# Reshaping a minibinder's interface with a DUF4352 protein

The target was a DUF4352 domain-containing protein from Flavobacteriales.

Target sequence: MRGPILHIKLFTISLLLFSFTSLSNESKWNLIYQSDEVTIETKNHNCDFSDAYDQEFIFLRITNLTNSSLSLSYYLELWYDNECINCENKKPEYEKSFNLNARETIISDCINKSNESKIFVKFSLPLSKMPGVNKIVKLTNFELKNISLKYD

Starting binder sequence: MKISEEAIERVEEIIEYLEKEASGESFIVIFARVMLRLSNFDEEGIFELMFELQSIDYDENEPKKGIKKILKILKEFLKYYR

Modelled complex:
């Protein structure tokens, strides 16, 4: 007799697929983390501060899928020019924490400092307009490590 | 143009980092940390500072020279705004 068909593996495969999205996905929101409790999405966004000082960021969109208040935390690992700036000797300044009301979505914005979710990528000026510069600092990868949730 | 007290403190902390802790690390790591620490401010003077820092000329084989250039720019910024 054949046993029942197990559908449990479909859920775990979905989670693994979402882990691969990190940088430079066009102007669309890309899902990078999904659990029963939260989603985390990213996109590249150009903040128009002025003609000379426009900057590109990775914006986060974080959604509480539950009817309860949650605290979300993770450690943000960052690579600039392919070098990790904070993988060793973890520092508290790269620990991120957010309080999410029931069903709340928080989104990065260009101005609001209290929402520290956005990630600096680069200035939007082309390298050719910066004579004498041998390298431009540019975000080349990031990871959200040790994602942790607490019910409030 | 005004710069917040919080931004002034951040620039002072970056100077202390460069003077005390930056020895032995690659220039790219040091520079990226400086830029990242400034990127949380939506203030025109900080945008100008970040732009000036990205315009410096440096040699990866002489990271101490690059650090001195960063320090000069940061100290001149504080002299202007403090």

All structures, and all verdicts on whether a mutation strengthened, weakened or preserved binding, were computed rather than measured.

## The aromatic surface and the amino terminus

The first candidate put leucine in place of Phe47, in the binder's third helix, and ranked better. Leucine lay against the target's Phe49 and Tyr53, just as phenylalanine had. The smaller side chain may have fitted more easily beside those rings, but the unchanged contacts did not explain the gain. Leu47 was carried forward.

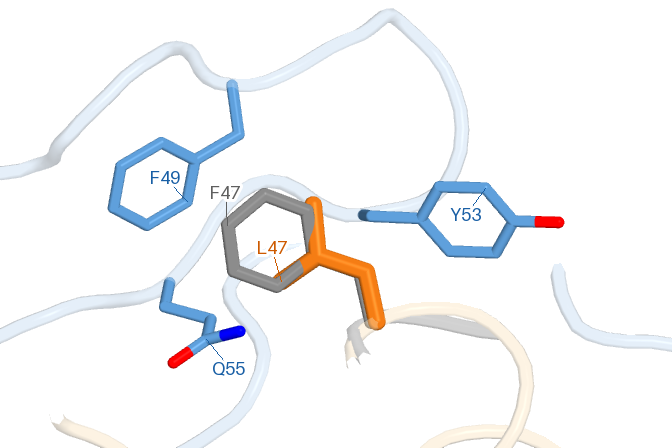
Leucine (orange) in place of the binder's Phe47 (gray), with target residues Phe49, Tyr53 and Gln55 in blue. Each close-up shows one of several predicted models, with close polar atoms joined by dashes; the text goes by what most predictions agree on, which may be fewer bonds.

Tyrosine in place of Met35, in the binder's second helix, gave a far poorer predicted binder than the best design so far. Methionine had only grazed the target's Phe123, whereas tyrosine pressed against both Phe120 and Phe123. Binder Leu36 gained target Tyr80, but binder Met50 lost Phe120, suggesting that the rigid ring made room at a neighbor's expense. Methionine stayed.

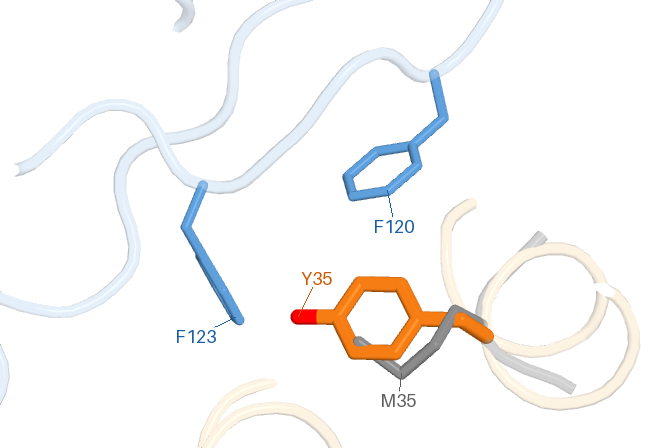
Tyrosine in place of Met35, beside target Phe120 and Phe123.

With tyrosine in place of Ser4, near the binder's amino terminus, the ranking was about the same. Serine had brushed the target's Lys113, and tyrosine found no lasting partner. New contacts elsewhere, from binder Leu36 to target Leu78 and binder Phe51 to target Ala52, brought no clear benefit, and the mutation was not kept.

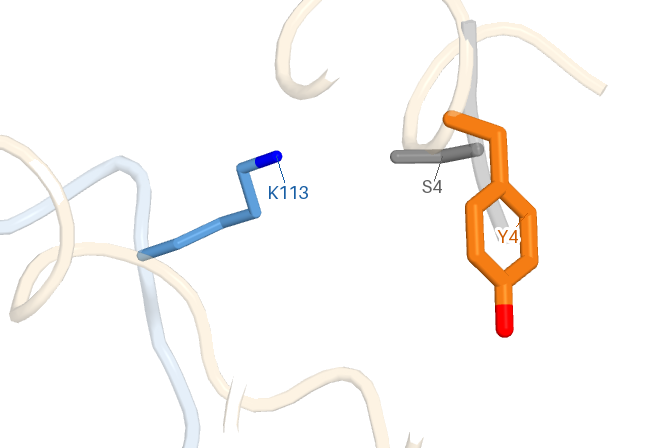
Tyrosine in place of Ser4, with target Lys113.

## The second helix and the target's Glu83 loop

Methionine in place of Leu36, together with isoleucine in place of Glu48, was computed to be strongly unfavorable. In the binder's second helix, position 36 exchanged target Tyr94 for Leu78, while position 48 in the third helix stayed against target Tyr53. Either methionine's greater flexibility or the loss of glutamate's charge could have mattered, but their effects could not be separated. Both mutations were dropped.

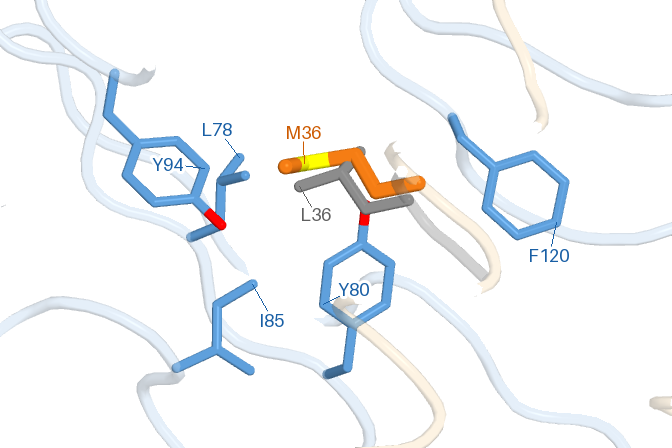
Methionine in place of Leu36, among target Leu78, Tyr80, Ile85, Tyr94 and Phe120.

The next candidate carried tyrosine in place of Val29, in the second helix, and ranked far worse. Valine had rested on the target's Glu83 and Ile85. Tyrosine kept Ile85 and hydrogen-bonded to its backbone, while binder Arg33 lost its own bond to that backbone. Arg33 gained a salt bridge to target Glu93 but came near the like-charged Lys91, which lost its salt bridge to binder Glu21. The bulky ring appeared to disturb this polar network and was not retained.

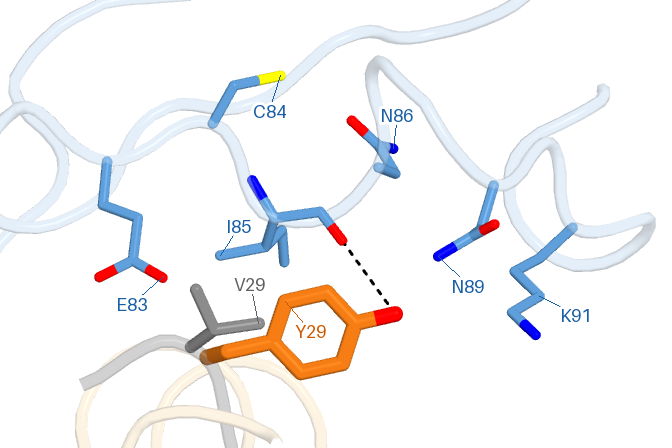
Tyrosine in place of Val29, near target Glu83, Cys84, Ile85, Asn86 and Lys91.

Threonine in place of Val29 produced a far better predicted binder. Similar to valine in size and branching, threonine stayed against the target's Ile85 and added a hydrogen bond to Glu83. Along the helix, binder Ile28, Ala32 and Met35 gained contacts with target Tyr80, Ile85 and Phe120, respectively, although binder Leu36 lost target Tyr94. The likely advantage was a hydroxyl placed beside the carboxylate without extra bulk. Thr29 joined the best design so far.

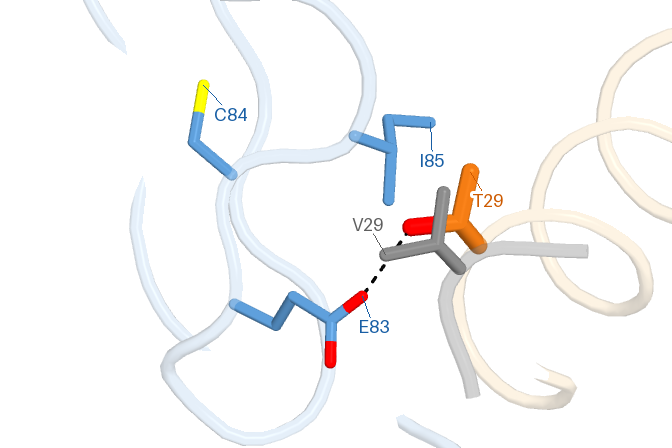
Threonine in place of Val29, beside target Glu83, Cys84 and Ile85.

## The binder's loops and the flanks of the interface

A candidate combining phenylalanine in place of Asp42 with isoleucine in place of Leu47 ranked far worse. In the binder loop, Phe42 kept aspartate's contact with target Phe49 and also reached Lys118. Ile47 still met target Phe49 and Tyr53, but nearby binder Phe51 lost target Leu125. Isoleucine branches close to the backbone and may have suited the helix less well, though neither mutation could be blamed alone. Neither was kept.

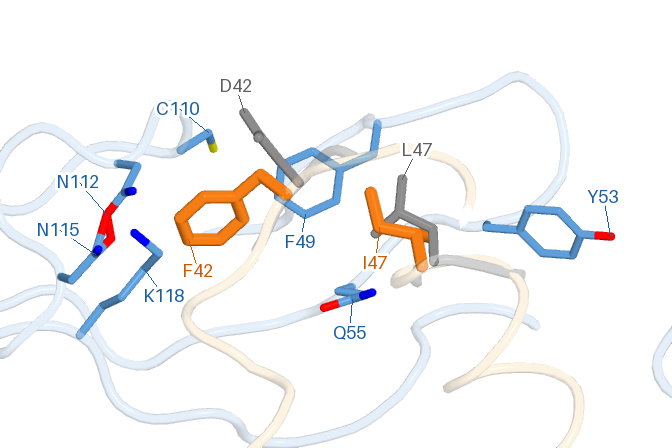
Phenylalanine in place of Asp42 and isoleucine in place of Leu47, with target residues including Phe49, Tyr53 and Lys118.

Leucine in place of Phe31, in the second helix, was computed to be roughly neutral. The ring had touched the target's Val137, whereas leucine made no persistent contact. Binder Ile28 also lost target Tyr80 and Glu83, and binder Tyr58 lost target Lys135. The binder's Met35 picked up Val137, perhaps compensating in part. Phe31 remained.

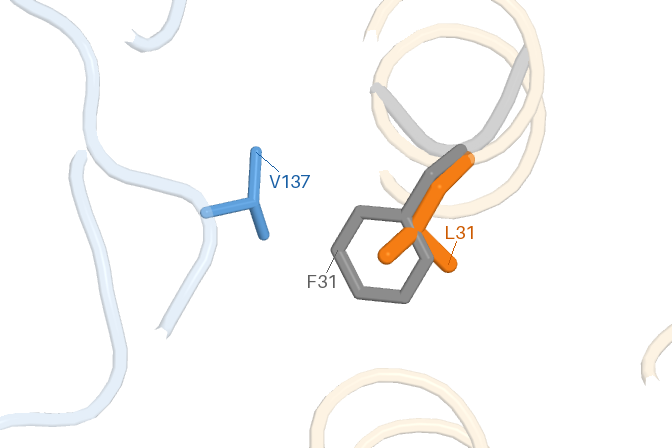
Leucine in place of Phe31, with target Val137.

Leucine in place of Glu25 and histidine in place of Glu62, made together in the binder's loops, ranked better. Neither position held a steady contact with the target before or after, so the interface offered no direct explanation. Removing negative charge or altering loop preferences might have helped, but neither mutation was tested alone. Both were carried forward.

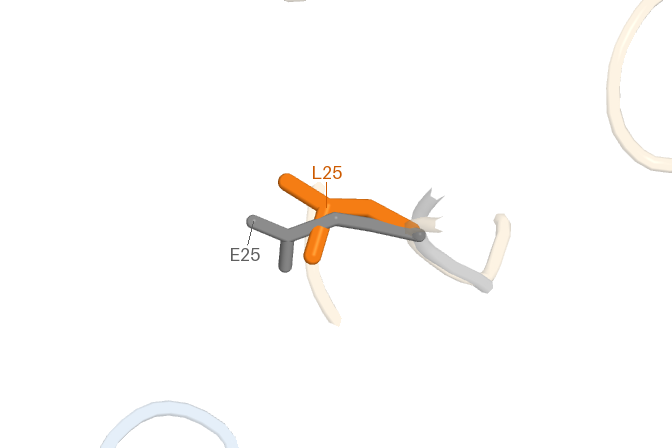
Leucine in place of Glu25, with no target residue near enough to be drawn.

Isoleucine in place of Asp42 left predicted binding essentially unchanged. This binder loop position kept its contact with target Phe49 and extended to Ile111. Exchanging a charge for a little more hydrophobic contact apparently offered no net gain here, so Asp42 stayed.

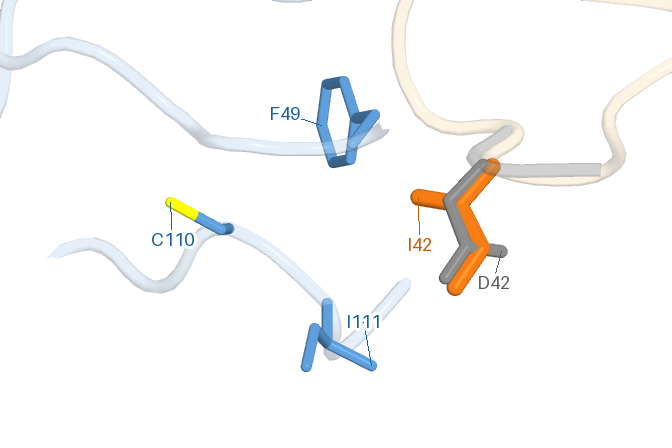
Isoleucine in place of Asp42, near target Phe49, Cys110 and Ile111.

## In and around the second helix

The candidate with lysine in place of Arg33 ranked about level with the best design so far. Arginine had lain against target Ile85 and hydrogen-bonded to its backbone, close to the positive charge of Lys91. Lysine gave up the bond but avoided that like-charge approach, touching both Ile85 and Tyr94, while binder Asn40 bonded to the backbone of target Lys113. Gains and losses may have canceled, and Arg33 was retained.

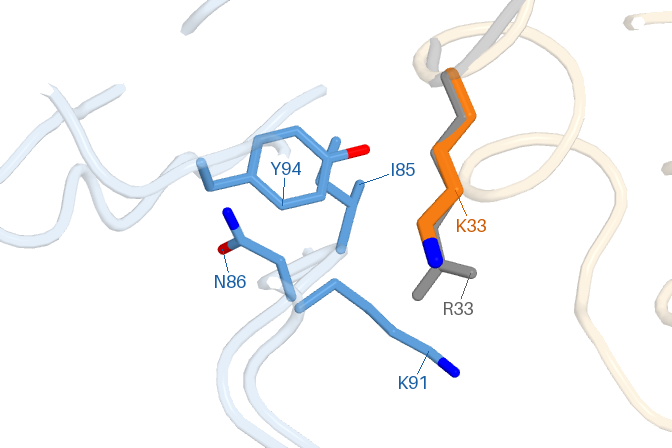
Lysine in place of Arg33, with target Ile85, Asn86, Lys91 and Tyr94.

Glutamine in place of Phe41, in the loop after the second helix, was computed to be unfavorable. The ring had leaned on target Lys113, whereas glutamine only skimmed Phe49, Gln55 and Lys113. Binder Leu36 and Asn40 gained contacts, but binder Ile28 and Tyr58 both lost target Val137, and Tyr58 also lost Lys135. A broad nonpolar side chain probably seated this loop better, and Phe41 was kept.

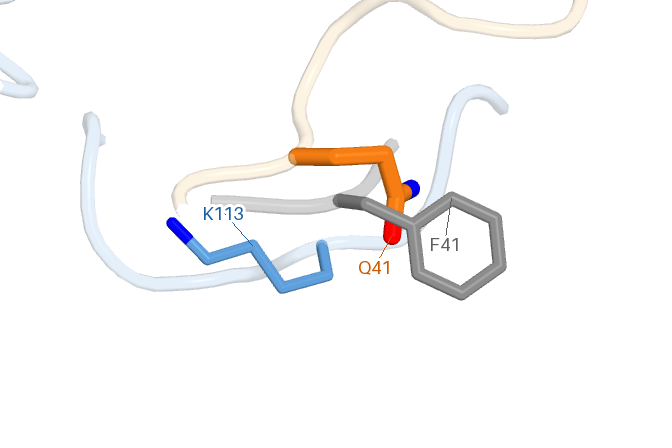
Glutamine in place of Phe41, beside target Lys113.

Lysine in place of Met35 made a poorer predicted binder. By this stage methionine rested on both Phe120 and Phe123 of the target. Lysine kept Phe120 and hydrogen-bonded to Gln55, but lost Phe123. Other hydrogen bonds appeared, yet binder Leu36, Ser39 and Phe41 parted from target Tyr80, Phe120 and Lys113, respectively. The polar gains seemingly failed to repay the cost of a charge on this aromatic surface, and the mutation was discarded.

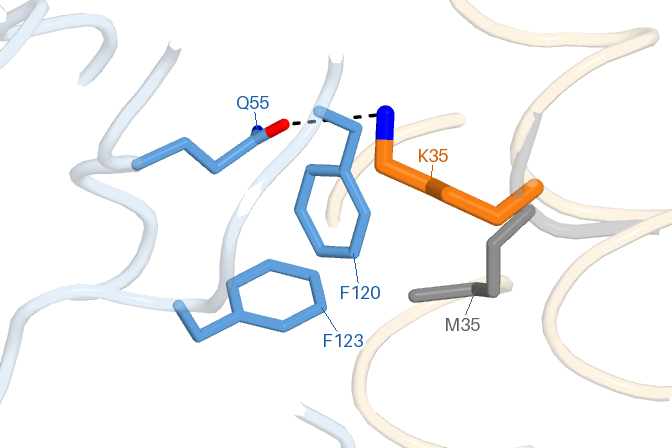
Lysine in place of Met35, with target Gln55, Phe120 and Phe123.

With glutamate in place of Ser26, in the loop before the second helix, the design ranked far worse. Serine had hydrogen-bonded to the target's Glu83, which glutamate scarcely touched. Binder Thr29 lost its bond to Glu83 too, binder Ile28 traded target Tyr80 for Asp81, and binder Tyr58 lost target Lys135. Replacing a hydrogen-bond donor with a repelling charge was the likely cause. Ser26 stayed.

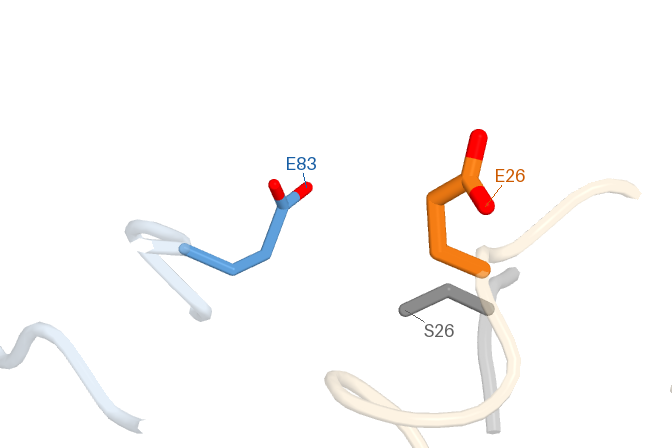
Glutamate in place of Ser26, beside target Glu83.

## Across the second and third helices

Tyrosine in place of both Ile28 and Gln54 was computed to be strongly unfavorable. Binder Ile28 had spanned target Tyr80, Glu83 and Val137, while binder Gln54 had met target Phe123 and Met130. The mutant could not be placed reliably on the target, so its contacts were unknown and crowding by either ring was only a guess. The pair was set aside.

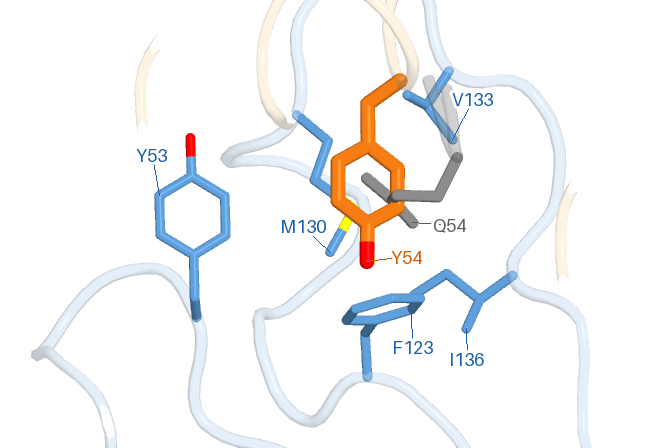
Tyrosine in place of Gln54, with target Tyr53, Phe123, Met130, Val133 and Ile136.

Phenylalanine in place of Leu47 restored the starting residue and ranked about the same. Either side chain sat against target Phe49 and Tyr53. Nearby, binder Asp42 switched from target Phe49 to Ile111, and binder Phe41 lost target Lys113. Leucine was kept, but its earlier advantage seemed to depend on the surrounding sequence.

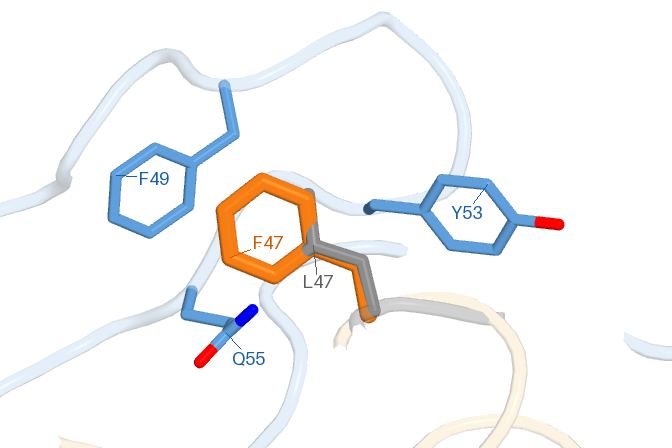
Phenylalanine in place of Leu47, near target Phe49, Tyr53 and Gln55.

Histidine in place of Met35, paired with serine in place of Tyr58, gave a far poorer predicted binder. Histidine held on to target Phe120 but lost Phe123. In the loop after the third helix, serine kept neither of tyrosine's contacts with target Lys135 and Val137, and binder Ile28 lost Val137 as well. Both mutations removed packing, so either could have driven the decline, and neither was adopted.

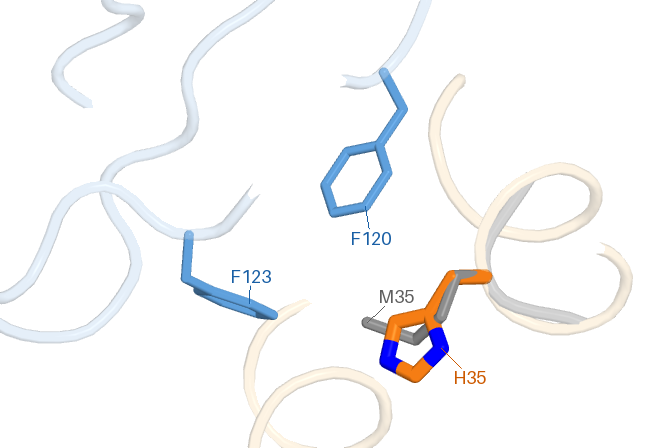
Histidine in place of Met35, beside target Phe120 and Phe123.

## The interface as a whole

The best design overall carried leucine in place of Glu25, threonine in place of Val29, leucine in place of Phe47 and histidine in place of Glu62. It ranked far better than the starting design, and its interface was predicted with confidence.

Final binder sequence: MKISEEAIERVEEIIEYLEKEASGLSFITIFARVMLRLSNFDEEGILELMFELQSIDYDENHPKKGIKKILKILKEFLKYYR

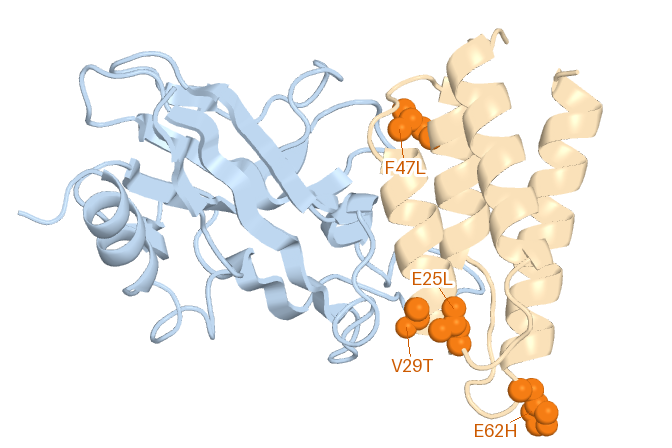
The whole final complex, with the target in pale blue, the binder in pale orange and the side chains that differ from the start as orange spheres.

The predictions favored small hydrogen-bond donors facing the target's Glu83: serine at binder position 26 and threonine at 29, which also rested on target Ile85. Elsewhere they favored mostly nonpolar packing. Flexible, uncharged methionine at binder position 35 suited target Phe120 and Phe123, leucine or phenylalanine at 47 suited Phe49 and Tyr53, and phenylalanine at 41 suited Lys113. Binder Ile28, Leu36, Met50, Phe51, Gln54 and Tyr58 supplied much of the remaining modelled interface, though none was tested alone. Binder positions 4, 31, 33 and 42 each tolerated a substitution, and replacing the glutamates at 25 and 62 together helped without steady target contact.

The predictions disfavored an acid at binder position 26, tyrosine at 29, tyrosine or lysine at 35, and glutamine at 41. New contacts were no guarantee of better predicted binding, particularly when they came at the expense of the bonds around the target's Glu83 and Ile85 or the packing on its aromatic surface.